Student: What are we starting from, and how does it sit?

Tutor: A 66-residue minibinder against hydroxymyristoyl-ACP dehydratase from Actinomycetes. All structures and binding effects here are computed from modelled interfaces, not measured.

Student: Here is the target: MSTASPLGTALEPLRRDADGAVAAFTVDPADSVLLGHYPGFPVLPGVYLIEAADRTVKHWSEGGPAVRLTTVTRCQFLHPVYPSDRVVTEVTVTGADGDELVCQAQVRTGRGKVADVRLRYARETR

And the starting design: PSPEQIAGVLADGAAAPEAAAPPPRTFTVKEMRDARGALEALYKKRGIPMPEEFLRRFEEFLDRNR

Tutor: The binder's short strand, including Phe27, pairs backbone to backbone with the target strand around Val72 to Cys75. In its first helix, Val9 and Ala14 meet target Phe77, and Leu10 hydrogen-bonds to the backbone of target Gly46 and Val47. Its third helix lays Phe54, Phe58 and Phe61 around that same Val47, with Arg57 and Arg64 forming salt bridges to target Asp31 and Glu51. This design is our first reference, and any variant that beats the reference replaces it.

Student: What happens with A19L and F61E?

Tutor: The trial ranks far worse, with no reliable pose. Binder residue 19 has no steady contact to lose, but Phe61 lies against target Val47, Ile50, Leu69, Glu51 and Asp54. Glutamate would put negative charge among hydrophobic and acidic neighbours, making it the likelier culprit.

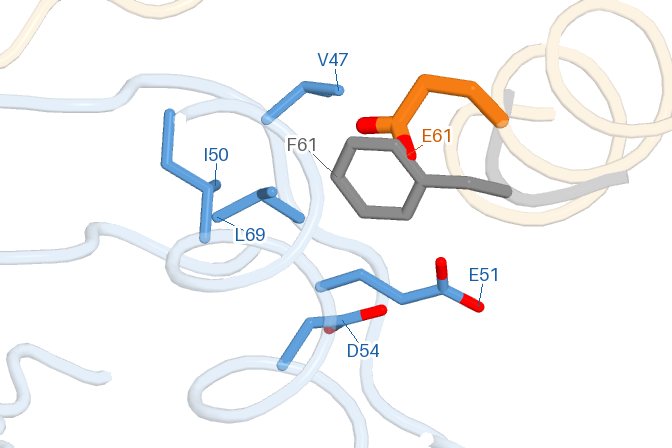
F61E overlaid on the earlier pose near target Val47, Ile50, Glu51, Asp54 and Leu69, with the old side chain gray, the new one orange and target residues blue. Throughout, dashed lines are the polar contacts of just the one model drawn; the discussion ignores those that don't recur across predictions.

Student: And A11S with R57F?

Tutor: They are predicted to impair binding severely, and no dependable pose emerges. Binder Ala11 bonds to target His37 through its backbone, which serine could also do. Phenylalanine cannot replace Arg57's salt bridge to target Asp31, so I suspect that change more.

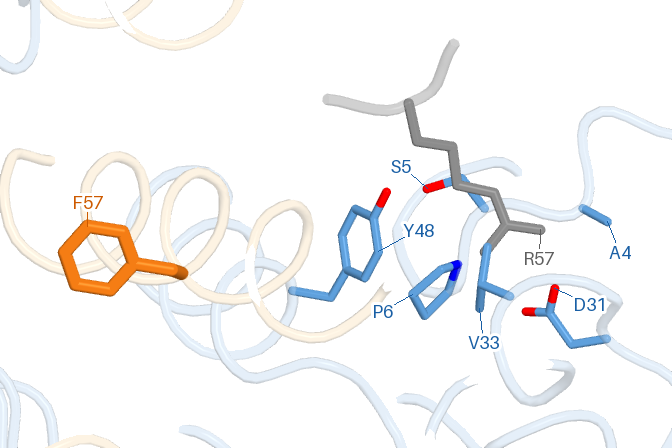
R57F overlaid on the earlier pose near target Pro6, Asp31, Val33 and Tyr48.

Student: How about V9F and A20L?

Tutor: This pair ranks better and becomes the reference. Binder Val9 touches target Phe77, while the larger Phe9 also reaches Cys75, plausibly filling that hydrophobic patch more fully. Residue 20 stays off the interface. Binder Tyr43 and Arg46 also gain hydrogen bonds to target His37 and Tyr38, so the ring's share is uncertain.

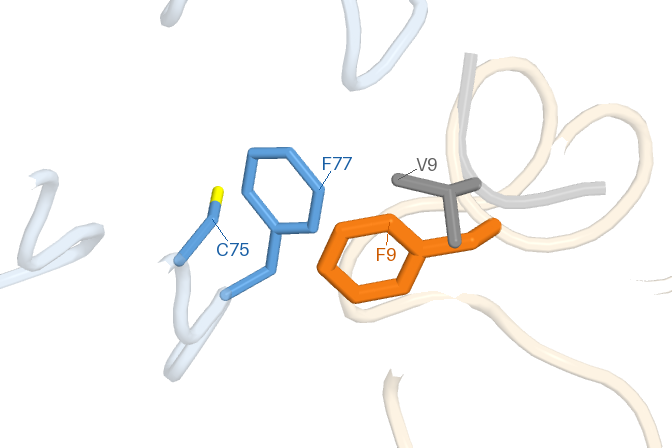
V9F beside target Cys75 and Phe77.

Student: What do F9Y, F27L, R46F and E53M do?

Tutor: The variant scores far below the reference and cannot be placed reliably. Leucine offers less surface than binder Phe27 for target Ile50 and Val72, and Phe46 cannot keep arginine's side-chain hydrogen bonding to target Tyr38. Either could matter, as could the other changes.

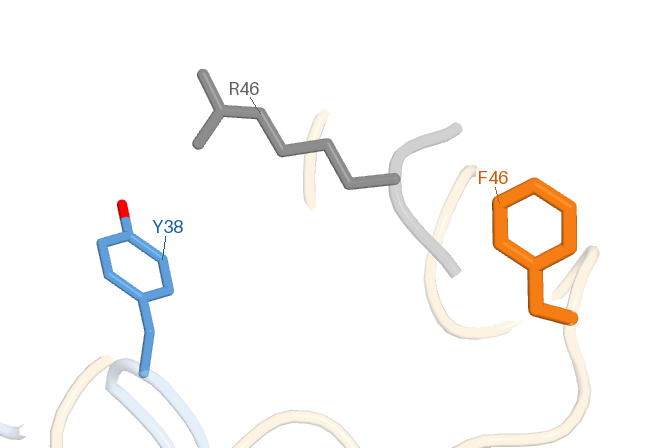
R46F overlaid on the earlier pose near target Tyr38.

Student: What about R25Q and K45R?

Tutor: They are expected to enhance affinity, and both carry forward. In the reference, binder Arg25 only grazes the target strand, whereas Gln25 makes a backbone hydrogen bond with target Cys75. Binder Pro24 also settles against target Arg74 and Gln76. Residue 45 has no steady contact either way, so better strand pairing is a reasonable guess, perhaps helped by removing a positive charge near Arg74.

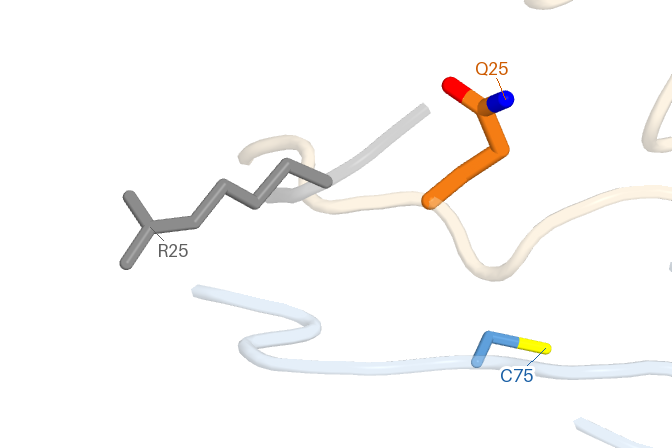
R25Q beside target Cys75.

Student: Suppose we make A11M, E53D, E60I and N65D.

Tutor: The predicted effect is strongly negative. Binder Asn65 hydrogen-bonds to target Asp54, Lys58 and the Leu69 backbone; Asp65 loses these bonds and rests against target Arg68. Aspartate lacks the amide donor and may be repelled by Asp54. Binder Met11 keeps its backbone bond to target His37, while residues 53 and 60 lose only faint contacts.

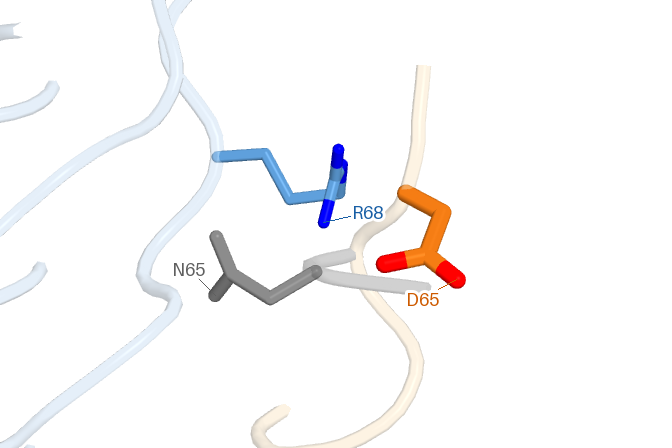
N65D near target Arg68, with the old binder overlaid on the new pose.

Student: How do F54Y and R57K fare?

Tutor: They rank worse. Binder Lys57 keeps the salt bridge to target Asp31 and the contacts with Pro6 and Tyr48. Tyr54 stays against target Val33, Pro45 and Tyr48 but loses Val47. Its hydroxyl may fit poorly there, though lysine could also contribute.

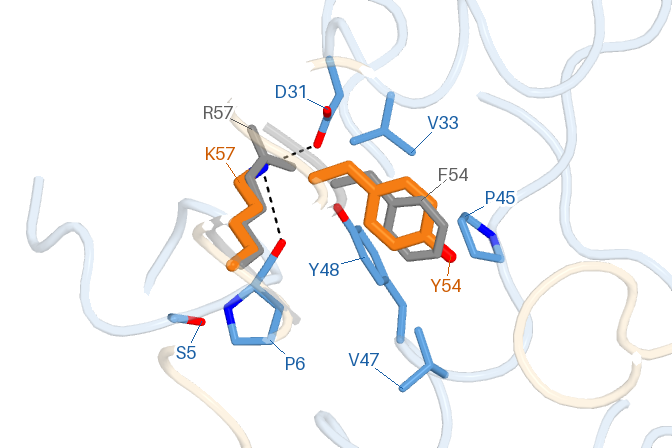
F54Y and R57K among target Asp31, Val33, Pro45, Val47 and Tyr48.

Student: And F9Y, A15M, Q25L and P51R?

Tutor: This set scores below the reference. Binder Tyr9 adds a hydrogen bond to the target Cys75 backbone, and Leu25 preserves the strand pairing. But Met15 trades target Val43 for Tyr38 and Phe41, and Arg51 loses proline's contacts with target Val33 and Gly36. An added hydrogen bond need not make a better design.

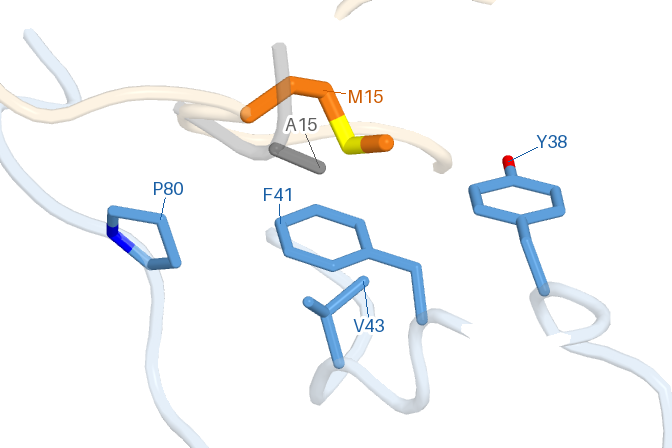
A15M near target Tyr38, Phe41 and Val43.

Student: What comes of Q25E, F27R, I48L and R57S?

Tutor: They are expected to reduce affinity sharply, and the pose becomes uncertain. Binder Arg27 would bring charge to the site between hydrophobic target Ile50 and Val72, while Ser57 is too short and neutral to replace the bridge to target Asp31. Neither explanation is tested separately.

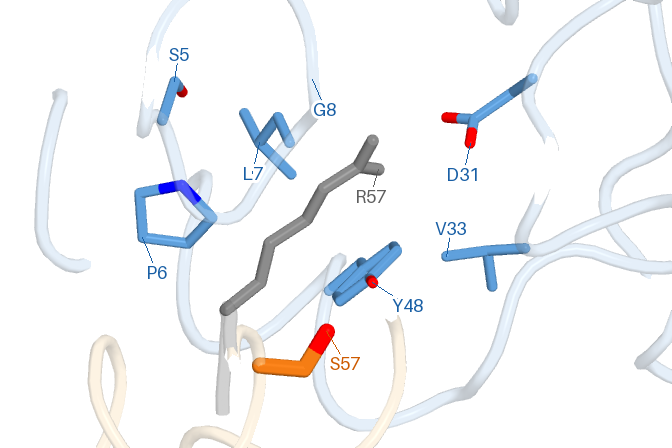
R57S overlaid on the earlier pose near target Pro6, Asp31 and Tyr48.

Student: What of A14W, P22E, I48V and P51T?

Tutor: Their predicted effect is negative. Binder Ala14 nestles against target Phe77, Leu78 and His79; Trp14 instead meets Tyr38, Phe41, Val43 and Pro80, perhaps because it is too large for alanine's spot. Binder residues 48 and 51 also switch partners, and Pro24 loses its hold on the target strand.

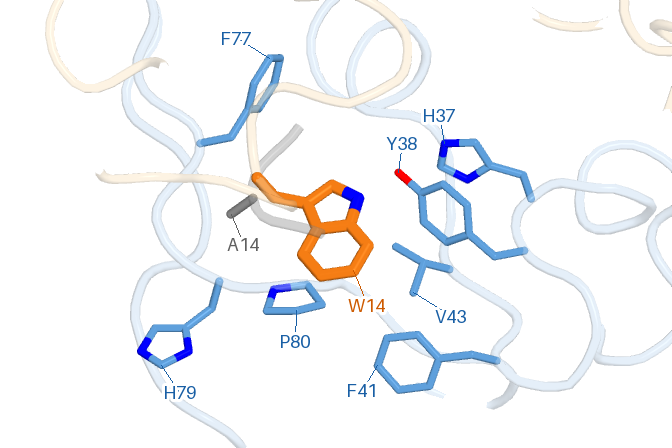
A14W near target Tyr38, Phe41, Val43, Phe77 and Pro80.

Student: What happens with E53K and F58L?

Tutor: The variant ranks about the same, so the reference stays. Binder residue 53 only brushes target Ser32 and Val33 with either charge. Leu58 has a weaker contact with target Val47 than Phe58 does. Both positions seem to have some latitude, unless the effects cancel.

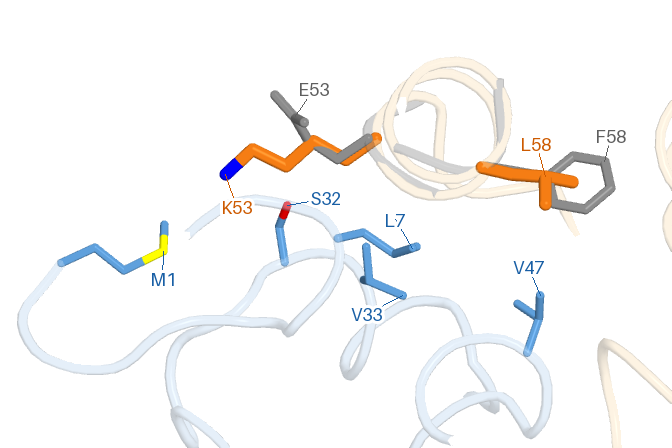
E53K and F58L near target Ser32, Val33 and Val47.

Student: And D12F with P23G?

Tutor: They are predicted to impair binding. Binder Asp12 hydrogen-bonds to target Tyr38, whereas Phe12 leans on His37. Residue 23 skims target Cys75 either way, but glycine may loosen a loop that proline stiffens. The trial cannot separate those possible costs.

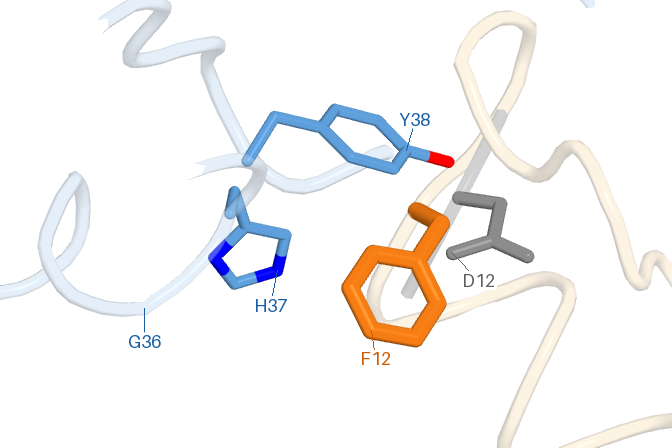
D12F beside target His37 and Tyr38.

Student: How about F9V and R66Q?

Tutor: That ranks far worse. Binder Val9 keeps target Phe77 but loses Cys75, and Gln25's backbone bond shifts from Cys75 to Arg74. Binder residue 66 also loses its backbone bond to target Arg68. This fits the earlier gain with Phe9, although both comparisons include a second change.

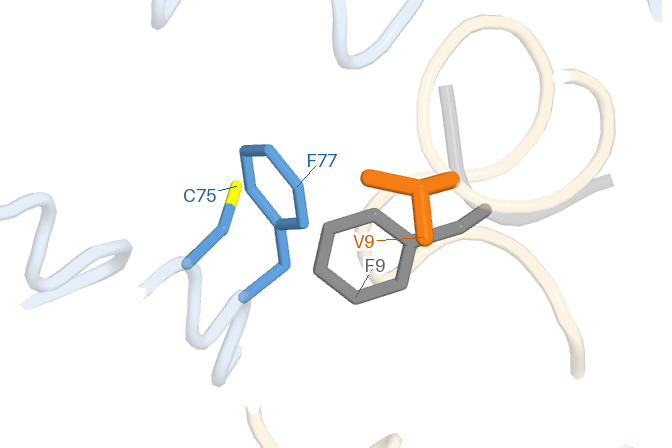
F9V beside target Cys75 and Phe77.

Student: What do A14E, M32E, P49Y and E60R give?

Tutor: A score far below the reference, without a trustworthy pose. Of these binder positions, only 14 has close contacts. Glutamate would add bulk and charge beside target Phe77 and Leu78, though the other changes might disturb the binder's own fold.

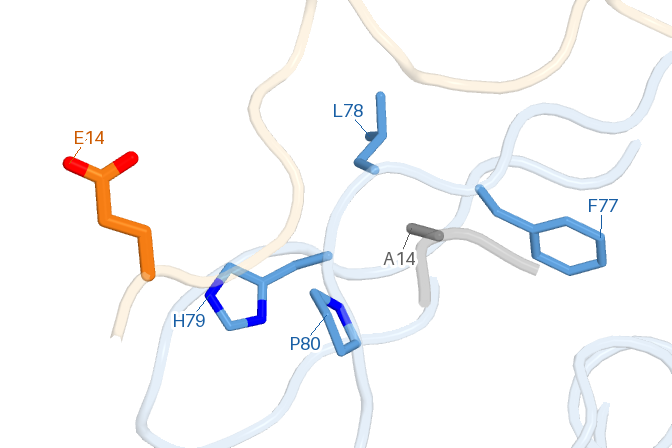
A14E overlaid on the earlier pose near target Phe77, Leu78, His79 and Pro80.

Student: And F27G, Y43N, R57H and R64P?

Tutor: The predicted effect is heavily negative, with no convincing placement. The binder gives up the ring against target Ile50 and Val72, the tyrosine against His37 and Tyr38, and the arginines bridging to Asp31 and Glu51. Proline may also disrupt the third helix, so no single cause stands out.

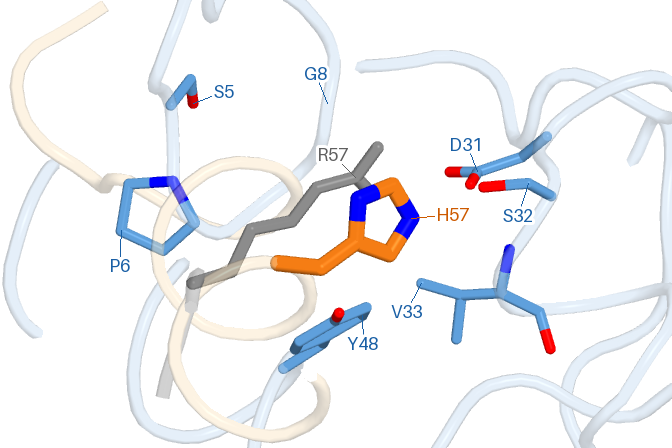
R57H overlaid on the earlier pose near target Pro6, Asp31 and Tyr48.

Student: What about Y43D, R46Y, E60K and R64Y?

Tutor: They are expected to reduce affinity greatly. Binder Asp43 loses tyrosine's contacts with target His37 and Tyr38, and Tyr46 touches Tyr38 without arginine's hydrogen bond. Binder Tyr64 meets target Pro6, which Lys60 also grazes, but the bridge to Glu51 is gone. The new contacts apparently fail to compensate for the polar ones lost.

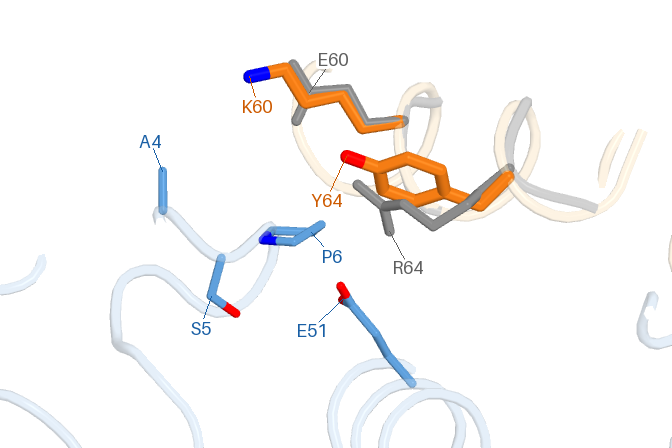
R64Y and E60K near target Pro6 and Glu51.

Student: How do G13D, Q25Y, F58I and E60T fare?

Tutor: They rank far worse and yield no reliable pose. Binder Gly13 lies near target Gly46 and Phe77, where aspartate may not fit. Tyr25 could disturb the pairing with target Cys75, and Ile58 the contact with Val47, but these are guesses.

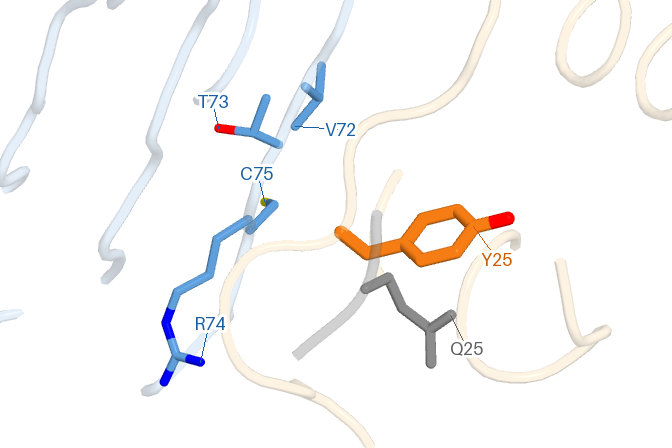
Q25Y overlaid on the earlier pose near target Val72, Thr73, Arg74 and Cys75.

Student: And G8L, D12F, A16S and E40I?

Tutor: These are predicted to improve binding, and all carry forward. None of the new residues touches the target steadily, and binder residue 12 loses its bond to target Tyr38. Binder Phe54 gains a backbone hydrogen bond to target Tyr48, but the contacts do not really explain the gain. D12F also appeared in a losing pair, so its own effect remains unresolved.

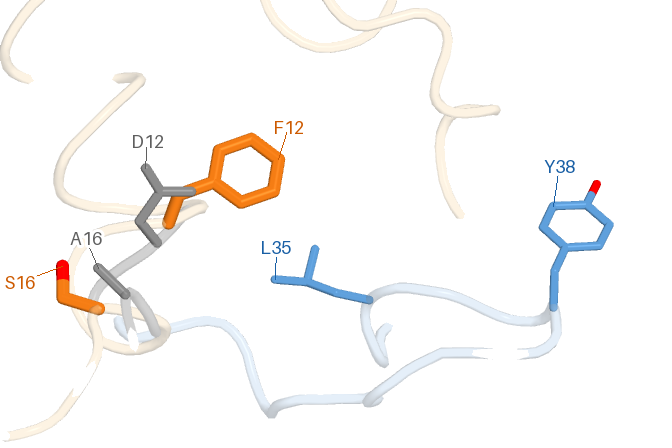
D12F and A16S with target Leu35 and Tyr38.

Student: Which design comes out best overall?

Tutor: That one, which ranks far better than the start and has a confidently predicted interface. It carries G8L, V9F, D12F, A16S, A20L, R25Q, E40I and K45R.

Its sequence is: PSPEQIALFLAFGAASPEALAPPPQTFTVKEMRDARGALIALYKRRGIPMPEEFLRRFEEFLDRNR

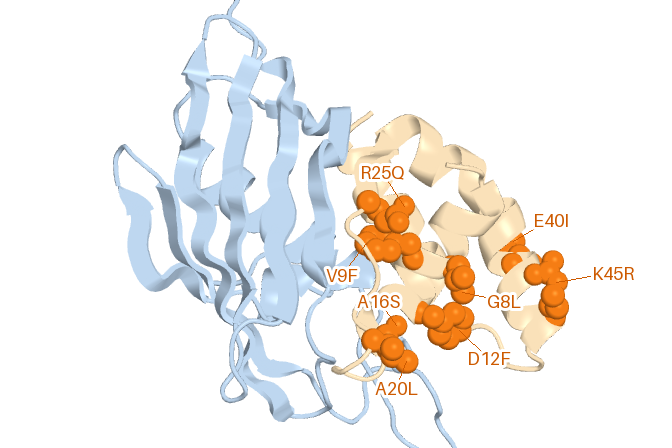
The final complex, with the target pale blue, the binder pale orange and side chains that differ from the start as orange spheres.

Student: So what does this target want from a binder?

Tutor: The predictions favor a strand that pairs with the target's backbone between Thr70 and Cys75, through binder Gln25, Phe27 and Val29, with Leu10 anchored at target Gly46 and Val47. They favor phenylalanine at binder position 9 against target Cys75 and Phe77, at 27 against Ile50 and Val72, at 54 against Pro45 and Tyr48, and at 61 against Val47, Ile50 and Leu69.

Around that core, they favor positive side chains at binder positions 57 and 64, facing target Asp31 and Glu51, an amide at 65 for Asp54 and Lys58, and small residues at 13 to 15. Positions 53 and 58 look more flexible. They suggest avoiding charge at 27 or 61, bulk at 14, aspartate at 65 and loss of the salt bridges. Since every trial combines changes, each preference is an inference.